# Editing a minibinder against a Metallosphaera CopG domain protein

The target was a CopG domain DNA-binding protein from Metallosphaera, and the binder was a 90-residue minibinder.

Target sequence: MEIKEFIEGNKKTIILDEDLHRIITFRIDRETNKRLEELSAKLNVTKTKLILNMIMKFLAEDEQRRILILQYPVTINSNSIIGVRVTESLLSMFIEKVPTEYPYTVALRKIVTFYTNDIRENIL

Starting binder: GKINVTIDLEKAEKIRKSKSIEKRADYVLNEIKKYPGSPEGVFTILMMLSEQGVVPASLIMELVFLVEDDPDGSLEKIKKILLKVYEAQQ

The two are predicted to dock like this:
Amino acid sequence: MEIKEFIEGNKKTIILDEDLHRIITFRIDRETNKRLEELSAKLNVTKTKLILNMIMKFLAEDEQRRILILQYPVTINSNSIIGVRVTESLLSMFIEKVPTEYPYTVALRKIVTFYTNDIRENIL
Amino acid sequence: GKINVTIDLEKAEKIRKSKSIEKRADYVLNEIKKYPGSPEGVFTILMMLSEQGVVPASLIMELVFLVEDDPDGSLEKIKKILLKVYEAQQ
Repeated sequence: MEIKEFIEGNKKTIILDEDLHRIITFRIDRETNKRLEELSAKLNVTKTKLILNMIMKFLAEDEQRRILILQYPVTINSNSIIGVRVTESLLSMFIEKVPTEYPYTVALRKIVTFYTNDIRENIL
Repeated sequence: GKINVTIDLEKAEKIRKSKSIEKRADYVLNEIKKYPGSPEGVFTILMMLSEQGVVPASLIMELVFLVEDDPDGSLEKIKKILLKVYEAQQ
């Protein structure tokens, strides 16, 4: 799936389809999921919204910081599975920014683990 | 529905080089206003403006959250934030 974009003269256009969604699933460790649930309750927003904000925050990072986030240590023995409903447009932007050697679900695990455990980040 | 998020690359470059921080802040506000009710559209135009050096990448999510929380009432606050950031860059 690719982002639909084009250039006409001096104008660059990205086409968003806000009605097209996919449900994606990924694994995170139990402790990260517990902290994510605690954050969701504290801020009165869904886990899905928090994760979508984390994806957008990651996209807004500069390249050096994205590399550092993707190096964040994560536990391989995860028993929590999270499903997130994501617009195809946002998912395409995300996949484009993830290095091809990373499955994007692995990148998601690292991103969610990083932002959930770093209380200095404003993800809302 | 489908939303076309469009940046004028030549105009963005002219704004990036402008000495007027007021003009730059107003330009960014006007671009945000093109996508009412669309946080993803606002995010996308801010990302495109950041790629052109008009908006610092570190500011994007704060502006998206402000627009999402209060679409009309946040614009004055967003302008103040932009002016403060641009003033610090001079």

## The site

The binder's first strand paired with a target strand, forming backbone hydrogen bonds to K12, I14 and L16. Binder helix 3 lay across that strand's side chains and reached target M56, L59, A60 and T87. Helix 4 met the target helix running from K49 to A60, along with I123 and L124 at the end of the target chain.

All structures and binding outcomes here were computed, and none was measured. Each round edited the parent, meaning the best design up to that point, and was compared with it.

## Round 1: I7V

Carrying I7V, the binder was predicted to attach with about equal firmness. On the binder's strand, I7 had both hydrogen bonded to the backbone of target K12 and packed against that residue. The shorter valine kept only the backbone bond, suggesting that the packing mattered little. The parent stayed.

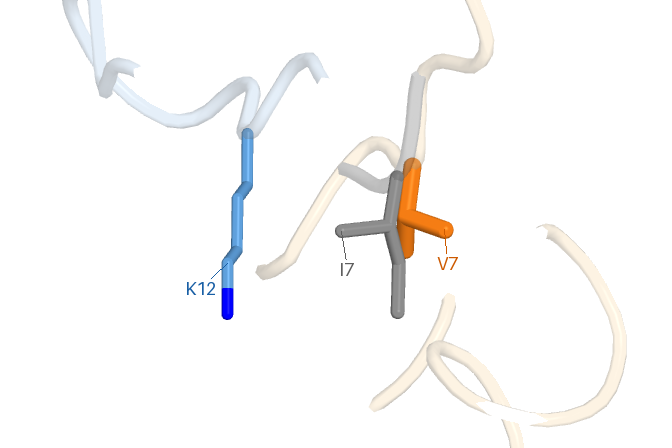
I7V beside target K12, with the old side chain in gray, the new one in orange and target residues in blue. In every panel, a dashed line is a polar contact in that particular model; the text counts only contacts that most of the models share.

## Round 2: F65Y

With F65Y, predicted recognition of the target improved. F65, in helix 4, had rested against target N53, I123 and L124. Tyrosine kept those contacts and added hydrogen bonding to the backbone of I123 and L124. Backbone groups at a chain end often lack partners, which probably made the added hydroxyl useful. This design became the parent.

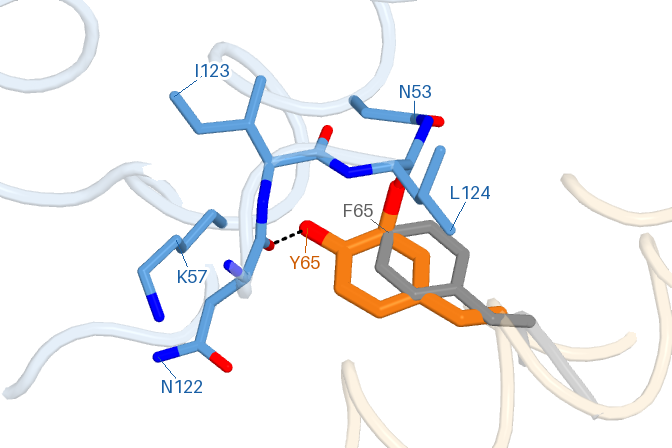
F65Y with target N53, I123 and L124.

## Round 3: G1K + F43M + Y65F

As a result of G1K + F43M + Y65F, predicted affinity fell. At the binder's first position, lysine made the same backbone bonds to target E18 and D19 as glycine. In helix 3, M43 kept phenylalanine's contacts with target M56 and L59 and also reached M93. Y65F removed the hydrogen bonding to the target's chain end. That reversal was a likely contributor given round 2, though the other edits may have shared the cost. The parent was retained.

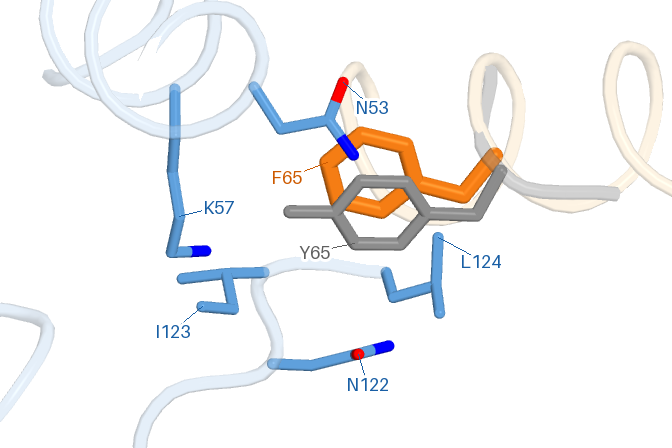
Y65F with target N53, I123 and L124.

## Round 4: E40L

Once E40L was introduced, the modelled interaction strengthened. In helix 3, E40 had touched target L16 and hydrogen bonded to T87, but its negative charge sat close to target E18. Leucine gave up the hydrogen bond, removed the like-charge pairing and packed against target L16 and L90. A nonpolar side chain apparently suited the space between these leucines. E40L joined F65Y in the parent.

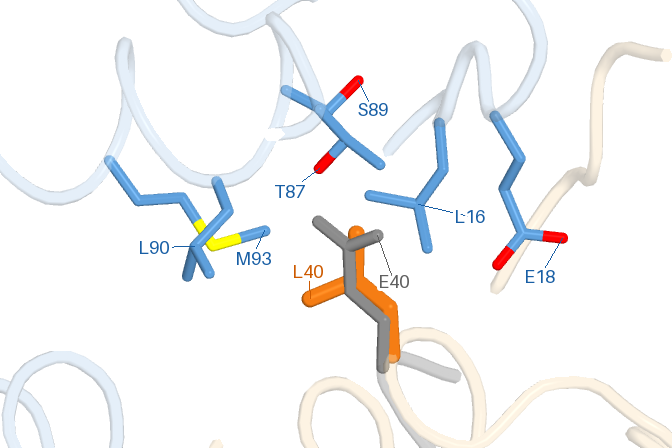
E40L among target L16, E18, T87 and L90.

## Round 5: I45A

The binder carrying I45A was expected to hold the target about as firmly as the parent. Neither residue at this helix 3 position made a consistent target contact. Elsewhere, packing against target K12 passed from binder I7 to L9. The edit was not kept.

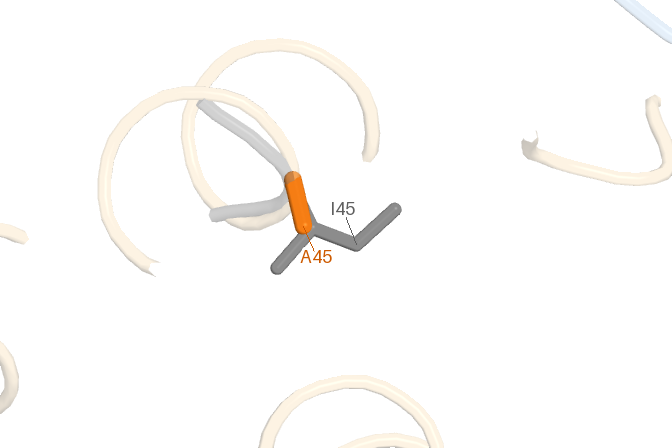
I45A, with no target residue near enough to be drawn.

## Round 6: V5W + E10D + E68L

When V5W + E10D + E68L was applied, predicted recognition deteriorated sharply. On the strand, W5 kept the backbone bond to target I14 but lost valine's packing on L16, and neighboring contacts shifted. D10, in helix 1, engaged target N10 much as glutamate had. In helix 4, E68L replaced a salt bridge to target K49 with only glancing contact. An oversized strand residue and the lost charge pair were both plausible causes, but neither was tested alone. The parent stood.

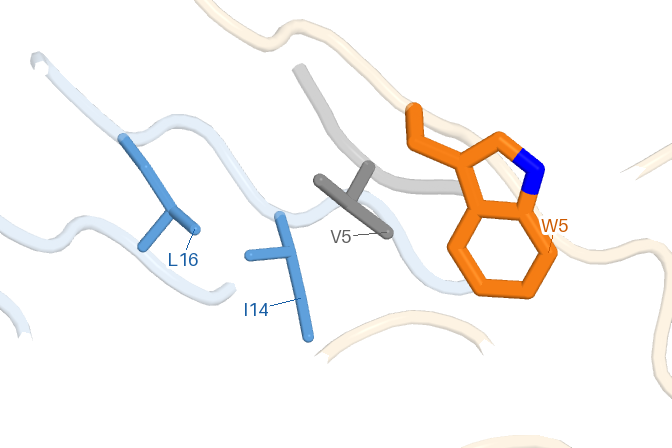
V5W beside target I14 and L16.

## Round 7: M48H

With M48H, predicted affinity was neither gained nor lost. Histidine lay against target K12 and I14, as methionine had. This helix 3 position seemed to accept a more polar ring without profiting from it, and the parent kept M48.

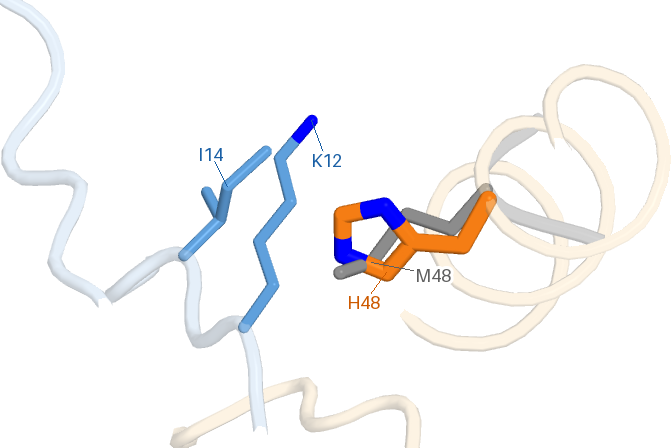
M48H beside target K12 and I14.

## Round 8: K2L + N4P + E10K

After K2L + N4P + E10K was introduced, the computed interaction persisted essentially unaltered. On the strand, L2 kept lysine's contact with target D17 and added I15, while P4 only grazed the T13 that asparagine had packed against. K10 still touched target N10 but lost glutamate's hydrogen bond. These changes may each have been minor, or may have cancelled out. None was carried forward from this round.

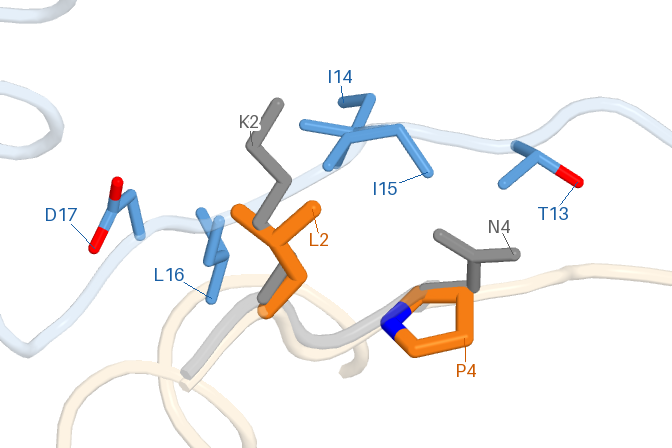
K2L and N4P along target T13 to D17.

## Round 9: I3M

Carrying I3M, the binder was predicted to attach about as firmly as before. Methionine preserved the backbone bond to target L16 but lost isoleucine's packing on E18, while binder E68 picked up a hydrogen bond to target N53. As at position 7, strand pairing survived a change of side chain. The parent was unchanged.

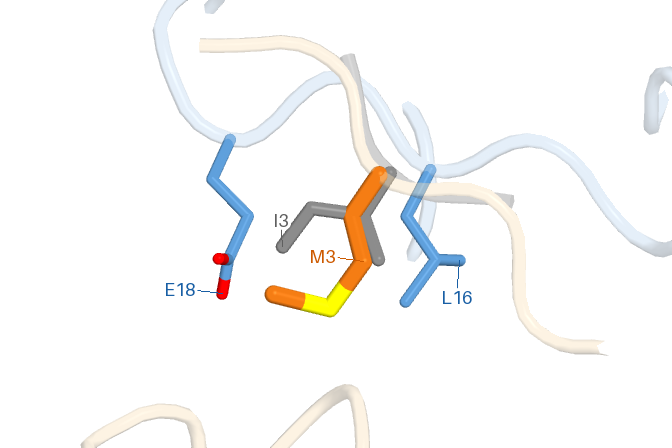
I3M beside target L16 and E18.

## Round 10: L40Q

With L40Q, predicted recognition deteriorated. Glutamine still touched target L16 and restored the hydrogen bond to T87, but it lost the packing on L90. Because glutamine is neutral, the result suggested that leucine's advantage in round 4 went beyond removing a charge: nonpolar packing seemed worth more here than the hydrogen bond. L40 stayed.

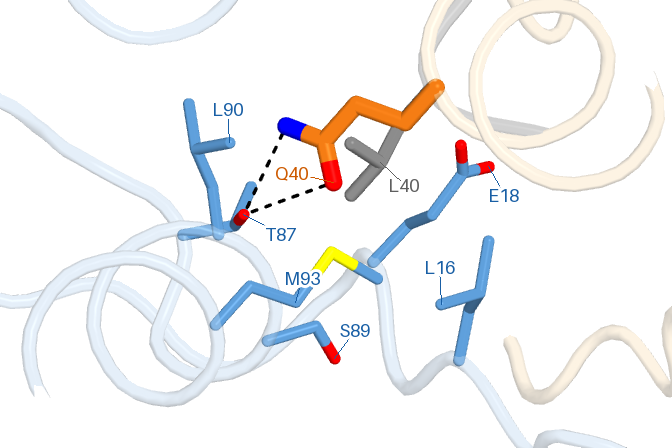
L40Q among target L16, T87 and L90.

## Round 11: M48F

As a result of M48F, computed affinity stayed about level. Phenylalanine covered target K12 and I14 as methionine had, while nearby binder T44 lost its contact with I14. With methionine, histidine and phenylalanine faring alike, position 48 appeared tolerant of different large side chains. The edit was set aside.

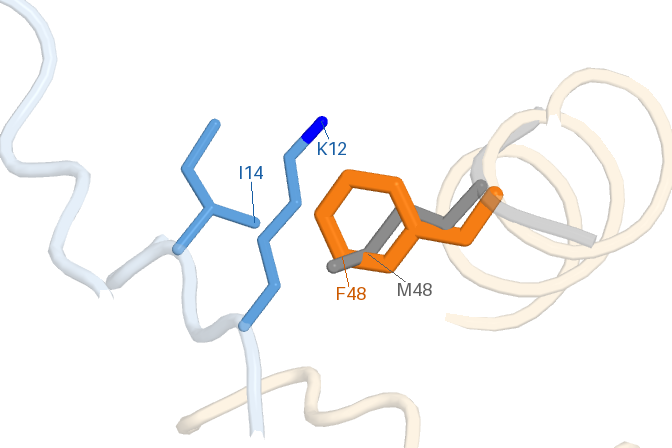
M48F beside target K12 and I14.

## Round 12: M61F

Once M61F was introduced, the modelled interaction weakened. In helix 4, M61 had packed on target M56 and K57. Phenylalanine kept K57 but left M56 for N53 and I123, and binder Y65 lost its own contact with N53. The rigid ring may have fitted less well than flexible methionine and crowded its neighbor. The parent kept M61.

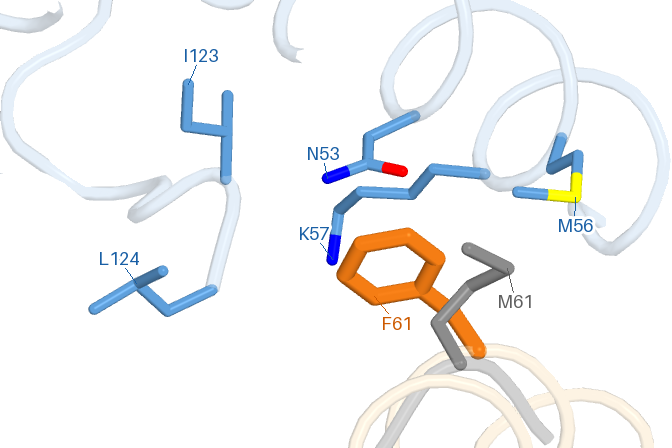
M61F among target N53, M56, K57 and I123.

## Round 13: I7F + E10R + F43E

The binder carrying I7F + E10R + F43E was predicted to attach far less firmly. It could not be placed reliably on the target, so the new contacts were unknown. In the parent, I7 had paired with target K12, E10 had hydrogen bonded to target N10, and F43 had rested on target M56 and L59. Putting a charge against that nonpolar pair was a plausible cause, although the larger residues at 7 and 10 could not be excluded. All three edits were dropped.

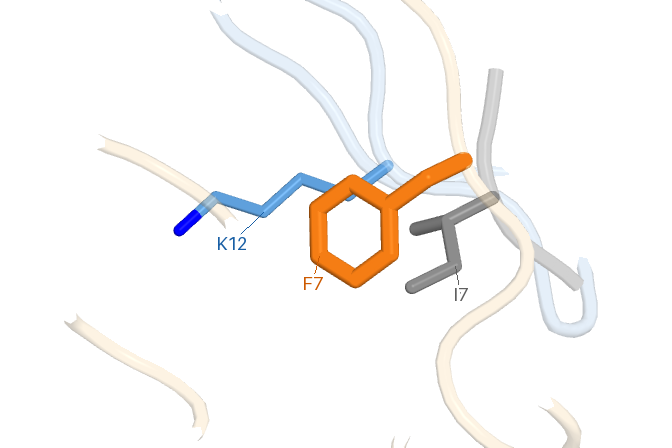
I7F with target K12.

## Round 14: T44I

With T44I, predicted recognition continued essentially unaltered. In helix 3, threonine had packed on target I14, and isoleucine extended that contact to L16 and M93. Binder L40 and V64 also gained packing, on target T87 and M56 respectively. The contacts did not explain why this brought no clear benefit. The parent remained in place.

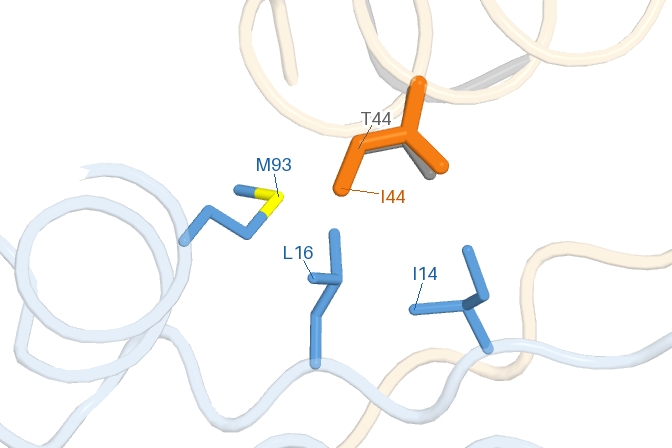
T44I among target I14, L16 and M93.

## Round 15: E10K + A57G + Y65N

As a result of E10K + A57G + Y65N, predicted affinity rose. K10 touched target N10 without glutamate's hydrogen bond, and G57 in helix 4 only brushed target A60, as alanine had. In this comparison, the parent's Y65 packed on target N53 and L124 without showing its earlier hydrogen bonds. Asparagine instead hydrogen bonded to N53 and the backbone of I123.

This echoed round 2, where a polar group at position 65 had also reached the target's chain end. Y65N was never tested alone, however, so the gain belonged to the set. All three edits entered the parent.

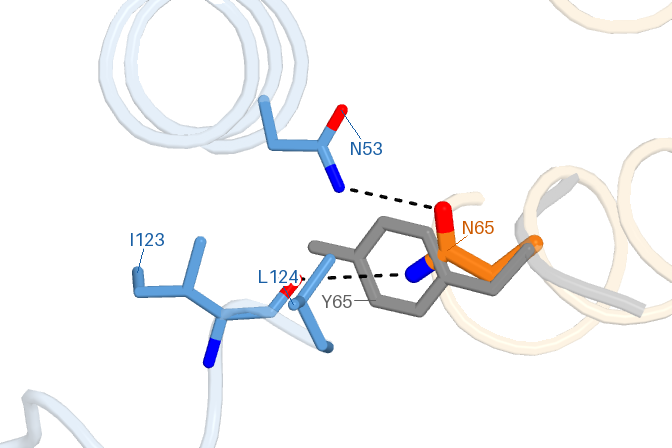
Y65N with target N53, I123 and L124.

## Round 16: V5I

Once V5I was introduced, the computed interaction remained about the same. Isoleucine kept both the backbone bond to target I14 and the packing on L16. Like valine, it is beta-branched and well suited to a strand, and its extra carbon brought no evident benefit. The parent kept V5.

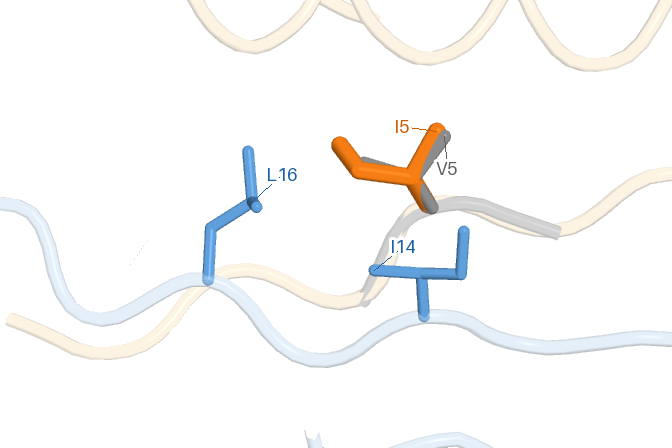
V5I beside target I14 and L16.

## The resulting design

The best design came from round 15 and differed from the start by E10K + E40L + A57G + F65N. It was predicted to bind far better than the starting binder, with a confidently modelled interface.

Final binder: GKINVTIDLKKAEKIRKSKSIEKRADYVLNEIKKYPGSPLGVFTILMMLSEQGVVPGSLIMELVNLVEDDPDGSLEKIKKILLKVYEAQQ

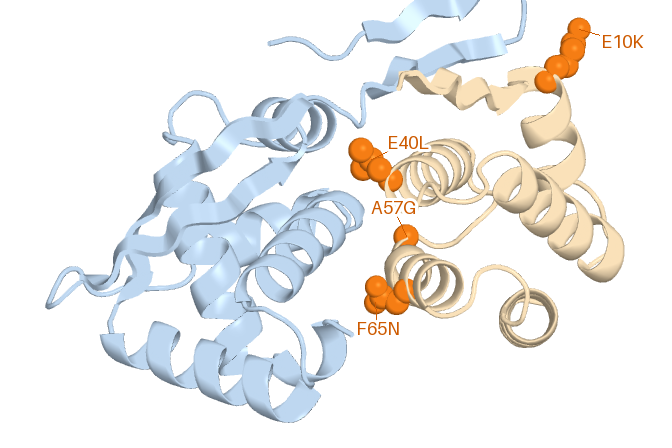
The whole final complex, with the target in pale blue, the binder in pale orange and side chains that differ from the start as orange spheres.

## What this target wants from a binder

The predictions favored a paired strand, with binder positions 3, 5 and 7 bonded to the backbone of target L16, I14 and K12. Modest aliphatic side chains served about equally well there. Aromatics at 5 or 7 appeared only in combinations that fared far worse, which argues for caution.

In the helices, the predictions favored nonpolar packing: leucine over glutamate or glutamine at 40, between target L16 and L90, and flexible methionine over phenylalanine at 61, against target M56 and K57. Position 65 appeared to prefer a side chain able to hydrogen bond to the target backbone near I123. Tyrosine showed this alone, and asparagine as part of a set.

The best design also kept F43 on target M56 and L59, and salt bridges from E51 to target K12 and from E68 to target K49. Charging position 43 or making 68 nonpolar looked risky, though both were tried only alongside other edits. The substitutions at 44, 45 and 48 made little predicted difference, even where they added contacts.